Conglutin is a seed storage protein of the peanut, Arachis hypogaea, and the binder studied here is a nanobody.

Target sequence: MRRERGRQGDSSSCERQVDRVNLKPCEQHIMQRIMGEQEQYDSYDIRSTRSSDQQQRCCDELNEMENTQRCMCEALQQIMENQCDRLQDRQMVQQFKRELMNLPQQCNFRAPQRCDLDVSGGRC

Starting nanobody: QVQLQESGGGLVQPGGSLRLSCAASGFIDDDSILSWVRQAPGEGREWVSSIILYLNMAWYADSVKGRFTIARDNVKNTLYLLMDSLKSDDTAVYYCAKLKAIGSVDGDNYWGQGTQVTVSS

Co-folded model of the target and the binder:
């Protein structure tokens, strides 16, 4: 029983499992929660999606991993890394991290006990 | 590397509407934060609205929420600002910009030339 490393024949690392899923809905969900609801017009407009719709899509994508619970921390780290340079200041970075720590329970997973969200690059 | 050109400004009465356009030339990657920023005479630059292309999400300054809409035509590589219920306080030069971070008008950003919007009776 091995966790993420390469196992005989099939098991993929958490890095590879995270690379195979689309984290965009999760990034949208967290950004919506820290920036608030936006926009309601059509045509050439960018329309905000309701938070519950983005949350459900995020949870569905995370469930596509082979072992979501084991790889949750790597998924959260990748979400943080993807958005960190876009966050205006340290306070917004901390808000993003708090929302990330809530995400597993929102999707009915256990929060990882040791998950360091201080990713390299930018102000993070 | 990217060049931004605004158009569509003009004179309008209070309560009126305008649509600003920003044509972008050159490559704009998914990580881009495309924005509208305005500057009234004698004032500093004020962030108005941004869109993160990768996330297909938009944000607005409180002063324009409910009245302005940012939009993008991906085929034409054009950013829009649809302005409704215009007030005299909206009078400014409006810039299309590629910002480094959401809401940040300081630092190494890319700017267009600006287009004048004047709201007066």
């Amino acid at each position: 029983m091995r966790r993420e490393r390469g196992r005989q024949g099939d098991s993929s690392s958490c890095e590879r499992q995270v690379d195979r899923v689309n984290l965009k809905p999760c990034e949208q969900h967290i950004m919506q929660r820290i920036m608030g609801e936006q926009e309601q017009y059509d045509s050439y407009d960018i329309r905000s999606t309701r938070s519950s719709d983005q949350q459900q899509r995020c949870c569905d994508e995370l469930n596509e991993m082979e072992n979501t619970q084991r790889c949750m921390c790597e998924a959260l780290q990748q979400i943080m890394e993807n958005q960190c340079d876009r966050l205006q200041d340290r306070q917004m970075v901390q808000q993003f991290k708090r929302e990330l720590m809530n995400l597993p329970q929102q999707c009915n997973f256990r929060a990882p006990q040791r998950c360091d969200l201080d990713v390299s690059g930018g102000r993070c | 590397q990217v060049q931004l050109q605004e158009s569509g400004g003009g004179l309008v009465q209070p309560g009126g509407s305008l649509r600003l356009s920003c044509a972008a030339s050159g490559f704009i990657d998914d990580d881009s934060i495309l924005s509208w920023v305005r500057q009234a005479p004698g004032e500093g630059r004020e962030w108005v609205s941004s869109i993160i292309l990768y996330l297909n999400m938009a944000w607005y300054a409180d002063s324009v929420k409910g009245r302005f809409t940012i939009a993008r035509d991906n085929v034409k590589n054009t950013l829009y600002l649809l302005m409704d219920s215009l007030k005299s306080d909206d009078t400014a030069v409006y810039y299309c910009a590629k910002l480094k971070a959401i809401g940040s008008v300081d630092g190494d950003n890319y700017w267009g030339q600006g287009t004048q919007v004047t709201v007066s009776s």

The site spans conglutin's helical residues from Lys24 to Met35 and from Asn82 to Arg86, plus the adjoining loops. Numbering runs sequentially along each chain, with no antibody scheme. All structures and binding outcomes here are computed, and none comes from an experiment.

Each variant makes one or more swaps in the parent sequence, the best nanobody so far.

## Variant 1: Ala101→Ser

Ala101, in the nanobody's CDR3 loop, grazes target Asp85, Arg86, Leu87 and Gln88. What does adding a hydroxyl do?

Prediction: A loss, with no reliable placement of the nanobody. A polar group may be costly to shelter here without a partner.

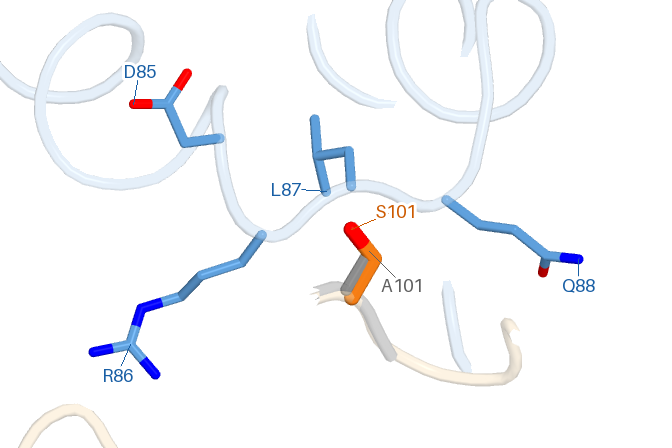
Ala101→Ser, with the old side chain gray, the new one orange, and target Asp85, Arg86, Leu87 and Gln88 blue. Throughout, dashed lines are the polar contacts of just the one model drawn; a bond that most other predictions lack is treated as absent in the text.

## Variant 2: Met57→Ala and Ile102→Val

Met57 in CDR2 rests against target Gln28, Met31 and Gln32, while Ile102 in CDR3 hydrogen-bonds to target Arg86, backbone to backbone. What follows from shortening both?

Prediction: The pair brings a loss and an uncertain binding position. Reduced hydrophobic packing is a plausible cause, though neither swap can be singled out.

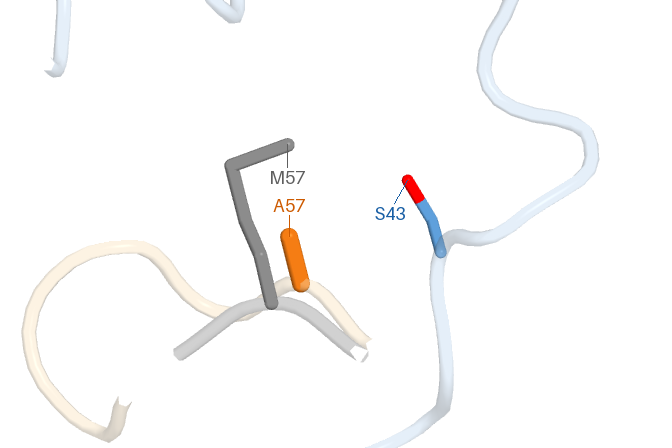
Met57→Ala with target Ser43, the old binder overlaid on the new pose.

## Variant 3: Asp31→Tyr

Asp31 in CDR1 holds target Arg86 through a salt bridge and a backbone hydrogen bond. How does an aromatic ring fare here?

Prediction: This is a loss, and no dependable complex emerges. Tyrosine may be too bulky for this polar spot.

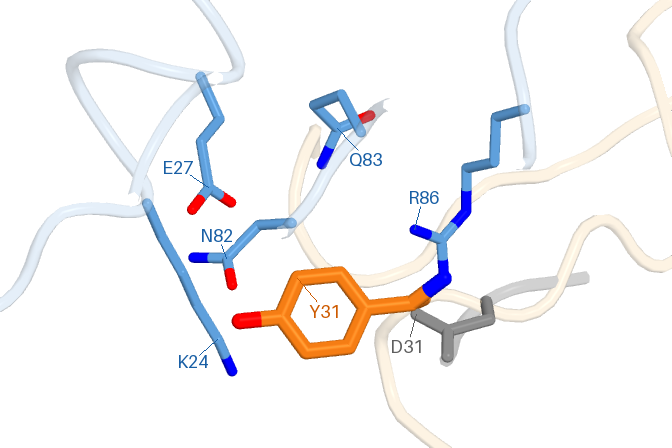
Asp31→Tyr with target Lys24, Glu27, Asn82, Gln83 and Arg86.

## Variant 4: Ala101→Gly

The nanobody's Ala101 only brushes the target from Asp85 to Gln88. Does removing its methyl group matter?

Prediction: Essentially no change, so the parent sequence stays. The methyl seems to contribute little, though the modelled arrangement is too uncertain to confirm that.

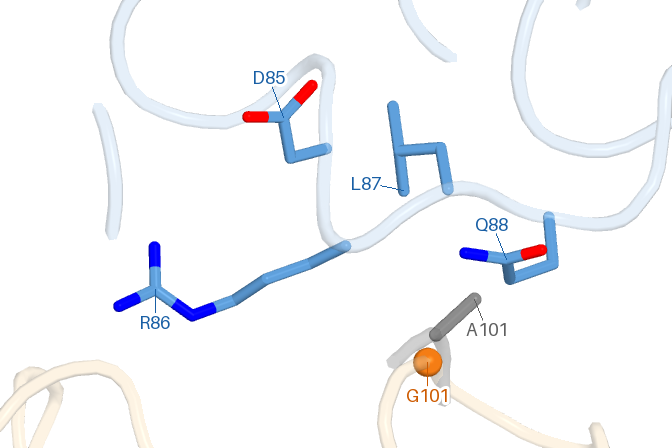
Ala101→Gly with target Asp85, Arg86, Leu87 and Gln88.

## Variant 5: Leu55→Asn

Leu55 in CDR2 nestles among target Glu27, Gln28, Met31 and Gln83, its backbone hydrogen-bonding to Gln28. What does a polar residue of similar size do?

Prediction: A loss follows, without a trustworthy binding geometry. Leucine probably covers target Met31 and the neighbouring side-chain carbons better than an amide can.

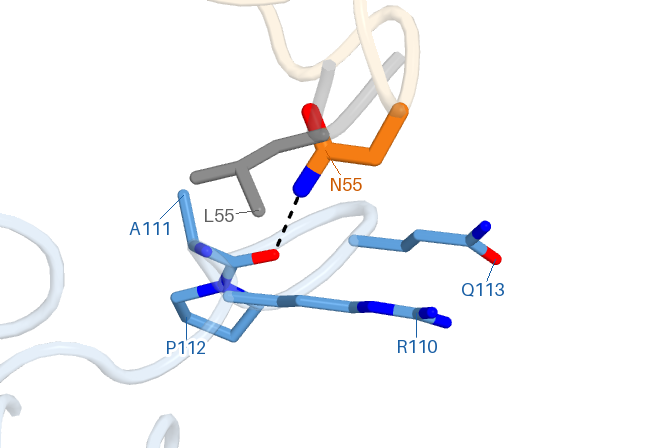
Leu55→Asn with target Arg110, Ala111, Pro112 and Gln113, the old binder overlaid on the new pose.

## Variant 6: Asp31→Asn and Ala58→His

The nanobody's Asp31 pairs its charge with target Arg86, and Ala58 in CDR2 skims target Gln38. What if the first turns neutral and the second grows?

Prediction: A gain, and both swaps enter the parent sequence. The nanobody shifts, and Asn31 hydrogen-bonds to target Arg86 through side chain and backbone. His58 lightly meets target Gln38, Glu39 and Gln40, while binder Ile102 reaches target Met35. The salt bridge appears dispensable, but either swap could drive the gain.

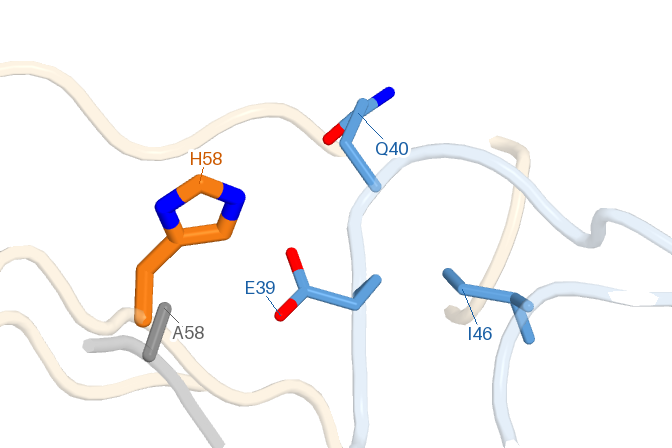
Ala58→His with target Glu39, Gln40 and Ile46.

## Variant 7: Ile33→Val

In the new parent sequence, Ile33 in CDR1 makes only glancing contact with target Arg86. What comes of trimming one carbon?

Prediction: The gain is large, and Val33 is carried forward. It sits against target Arg86. Binder Asn31 now packs there too, trading its side-chain hydrogen bond to that arginine for bonds to target Gln83 and the Asn82 backbone. The smaller residue may let CDR1 settle more snugly.

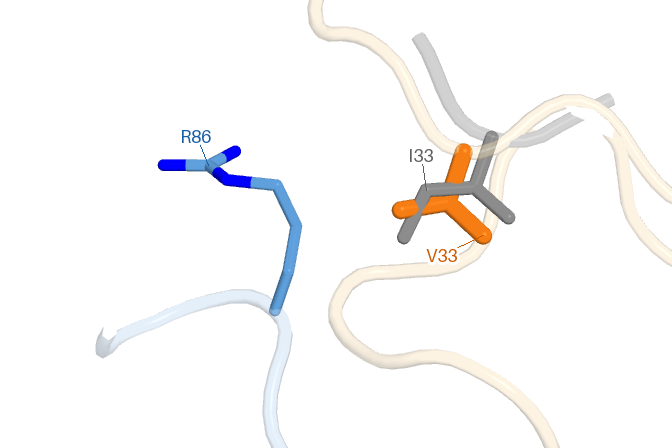
Ile33→Val with target Arg86.

## Variant 8: Asn56→Thr

Asn56 in CDR2 has scant contact with target Gln28 and Glu37. How does a branched, hydroxyl-bearing side chain compare?

Prediction: It registers a loss. Thr56 hydrogen-bonds to target Gln28, but binder Leu55 loses its packing there. Binder Met57 and Trp59 gain other contacts while releasing target Glu37 and Gly36, respectively. The rearrangement may cost more than the new bond returns.

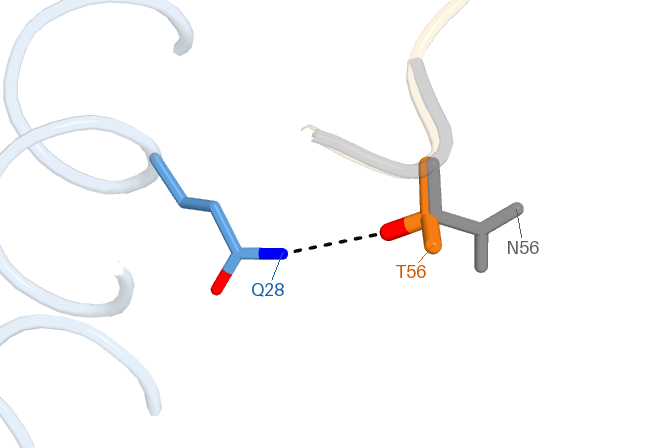
Asn56→Thr with target Gln28, the old binder overlaid on the new pose.

## Variant 9: Asn31→Glu and His58→Phe

The nanobody's Asn31 hydrogen-bonds to target Asn82, Gln83 and Arg86, and its His58 to target Gln40. What happens with a longer acid and a nonpolar ring?

Prediction: Together they cause a large loss. The nanobody moves, Glu31 forming salt bridges with target Arg2 and Arg86, and Phe58 meeting target Glu39, Gln40, Tyr41 and Ile46. Binder Ile52 leaves target Arg86. The new contacts apparently cannot replace the earlier fit, though each swap's share is unknown.

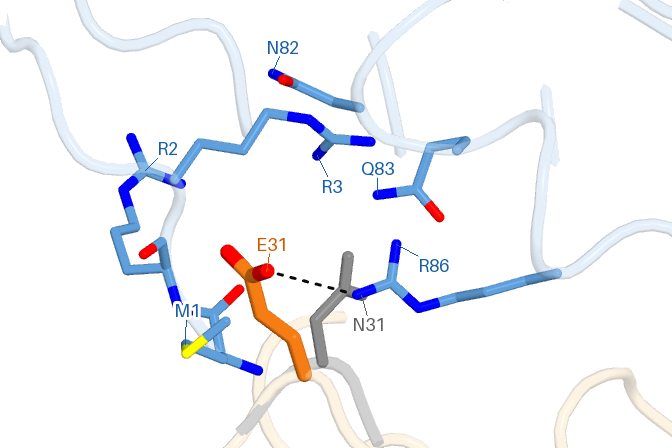
Asn31→Glu with target Met1, Arg2, Arg3, Asn82, Gln83 and Arg86.

## Variant 10: Ile102→His

The nanobody's Ile102 leans on target Met35, and its backbone hydrogen-bonds to target Arg86 and Gln88. How does an imidazole ring do?

Prediction: A large loss, with the nanobody's position unresolved. A flat, polar ring may suit the methionine poorly and unsettle the backbone pairing.

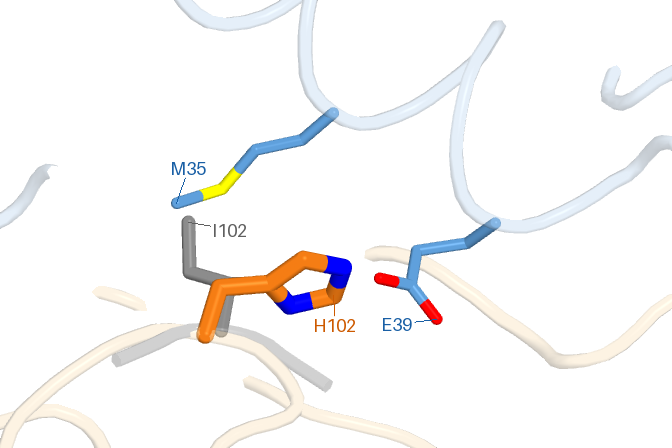
Ile102→His with target Met35 and Glu39, the old binder overlaid on the new pose.

## Variant 11: Asn31→Phe

The amide of binder Asn31 bonds to target Asn82 and Gln83, and its backbone to target Arg86. What does a hydrophobic ring change?

Prediction: Modelled binding suffers a large loss. Phe31 keeps only the backbone bond, and the nanobody shifts, pulling its Leu55 off target Glu27 and Met31. As with tyrosine, bulk seems unwelcome where a compact polar group fits.

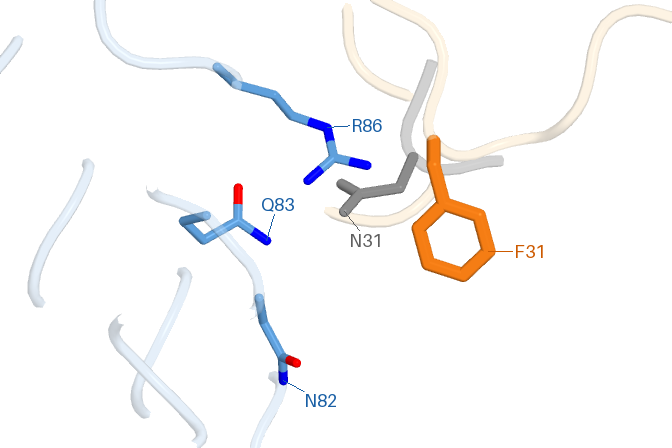
Asn31→Phe with target Asn82, Gln83 and Arg86.

## Variant 12: Met57→His

The nanobody's Met57 now lies along target Met31, Gln32 and Glu37. What if a ring replaces this flexible chain?

Prediction: The loss is large, and the docking is uncertain. Methionine probably moulds to this surface in a way the stiffer, more polar histidine cannot.

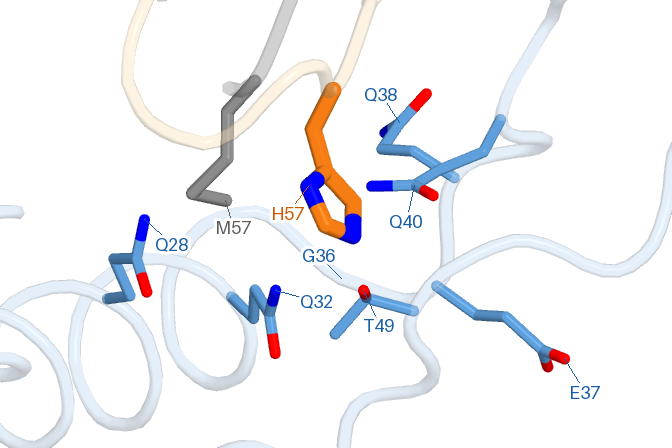
Met57→His with target residues including Gln28, Gln32, Gly36 and Glu37.

## Variant 13: Ala101→Phe and Gly103→Met

In CDR3, Ala101 now rests on target Arg86, and Gly103 just reaches target Gln88. What results from enlarging both?

Prediction: A gain, so both join the parent sequence. Phe101 covers target Arg86, Leu87 and Gln88. Met103 contacts target Met35 and Gln88, adding a backbone hydrogen bond to the latter. Broader packing probably helps, although the two contributions cannot be separated.

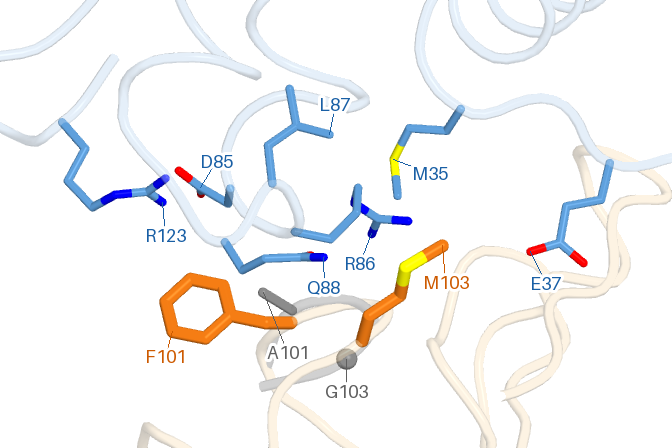
Ala101→Phe and Gly103→Met with target residues including Met35, Arg86, Leu87 and Gln88.

## Variant 14: Ile52→Lys and Phe101→Trp

Ile52 in CDR2 presses against target Arg86, and binder Phe101 spans target Arg86 to Gln88. What do a positive charge and a bigger ring bring?

Prediction: They bring a large loss and no credible arrangement of the complex. Lysine might repel the arginine, tryptophan might crowd the loop, or both.

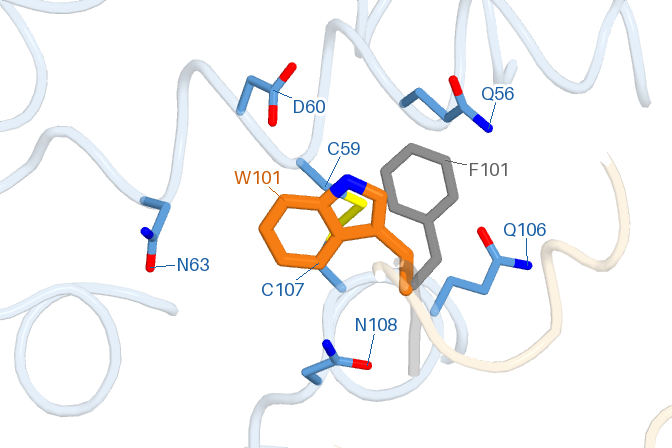
Phe101→Trp with target residues including Gln56, Asp60, Asn63 and Gln106, the old binder overlaid on the new pose.

## Variant 15: Tyr54→Val and Met103→Gln

Tyr54 in CDR2 lies against target Lys24 and Glu27, hydrogen-bonding to the latter, while binder Met103 contacts target Met35 and Gln88. What if one shrinks and the other turns polar?

Prediction: A large loss results. Val54 retains only target Lys24, while Gln103 still meets target Met35 and hydrogen-bonds to Gln88. The nanobody shifts, and its Leu55 leaves target Met31 and Gln83. Removing the tyrosine may loosen CDR2, but the glutamine could also contribute.

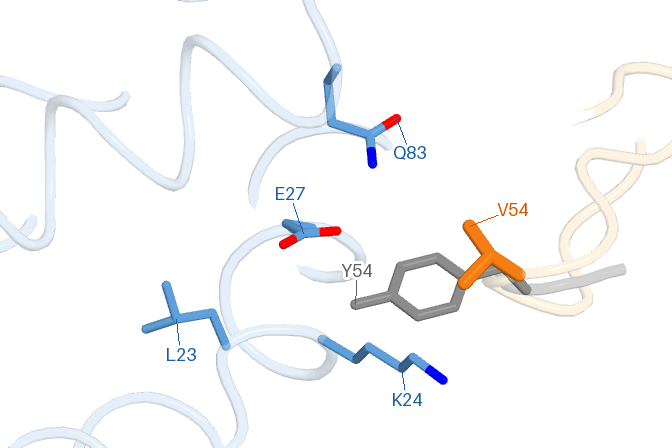
Tyr54→Val with target Leu23, Lys24, Glu27 and Gln83.

## The resulting design

Variant 13 is the best overall, a large predicted gain over the start. It carries Asp31→Asn, Ile33→Val, Ala58→His, Ala101→Phe and Gly103→Met.

Final nanobody: QVQLQESGGGLVQPGGSLRLSCAASGFIDDNSVLSWVRQAPGEGREWVSSIILYLNMHWYADSVKGRFTIARDNVKNTLYLLMDSLKSDDTAVYYCAKLKFIMSVDGDNYWGQGTQVTVSS

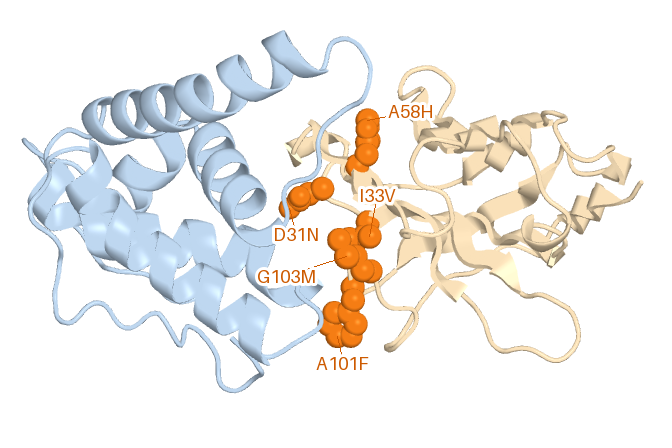
The final complex, with the target pale blue, the binder pale orange, and side chains that differ from the start as orange spheres.

The predictions favor surrounding target Arg86 with a compact hydrogen-bonding residue at binder position 31, a small valine at 33 and hydrophobic support from Ile52. In CDR3, they favor Ile102, which pairs with the target's backbone, flanked by Phe101 and Met103 to cover target Met35 and Arg86 to Gln88. In CDR2, they favor keeping Tyr54 against target Glu27, and nonpolar Leu55 and Met57 around target Met31.

They disfavor aromatic bulk at binder position 31, polar replacements at 55, 57 and 102, and, less certainly, positive charge at 52. An extra hydrogen bond or salt bridge is not expected to help if it displaces this packing.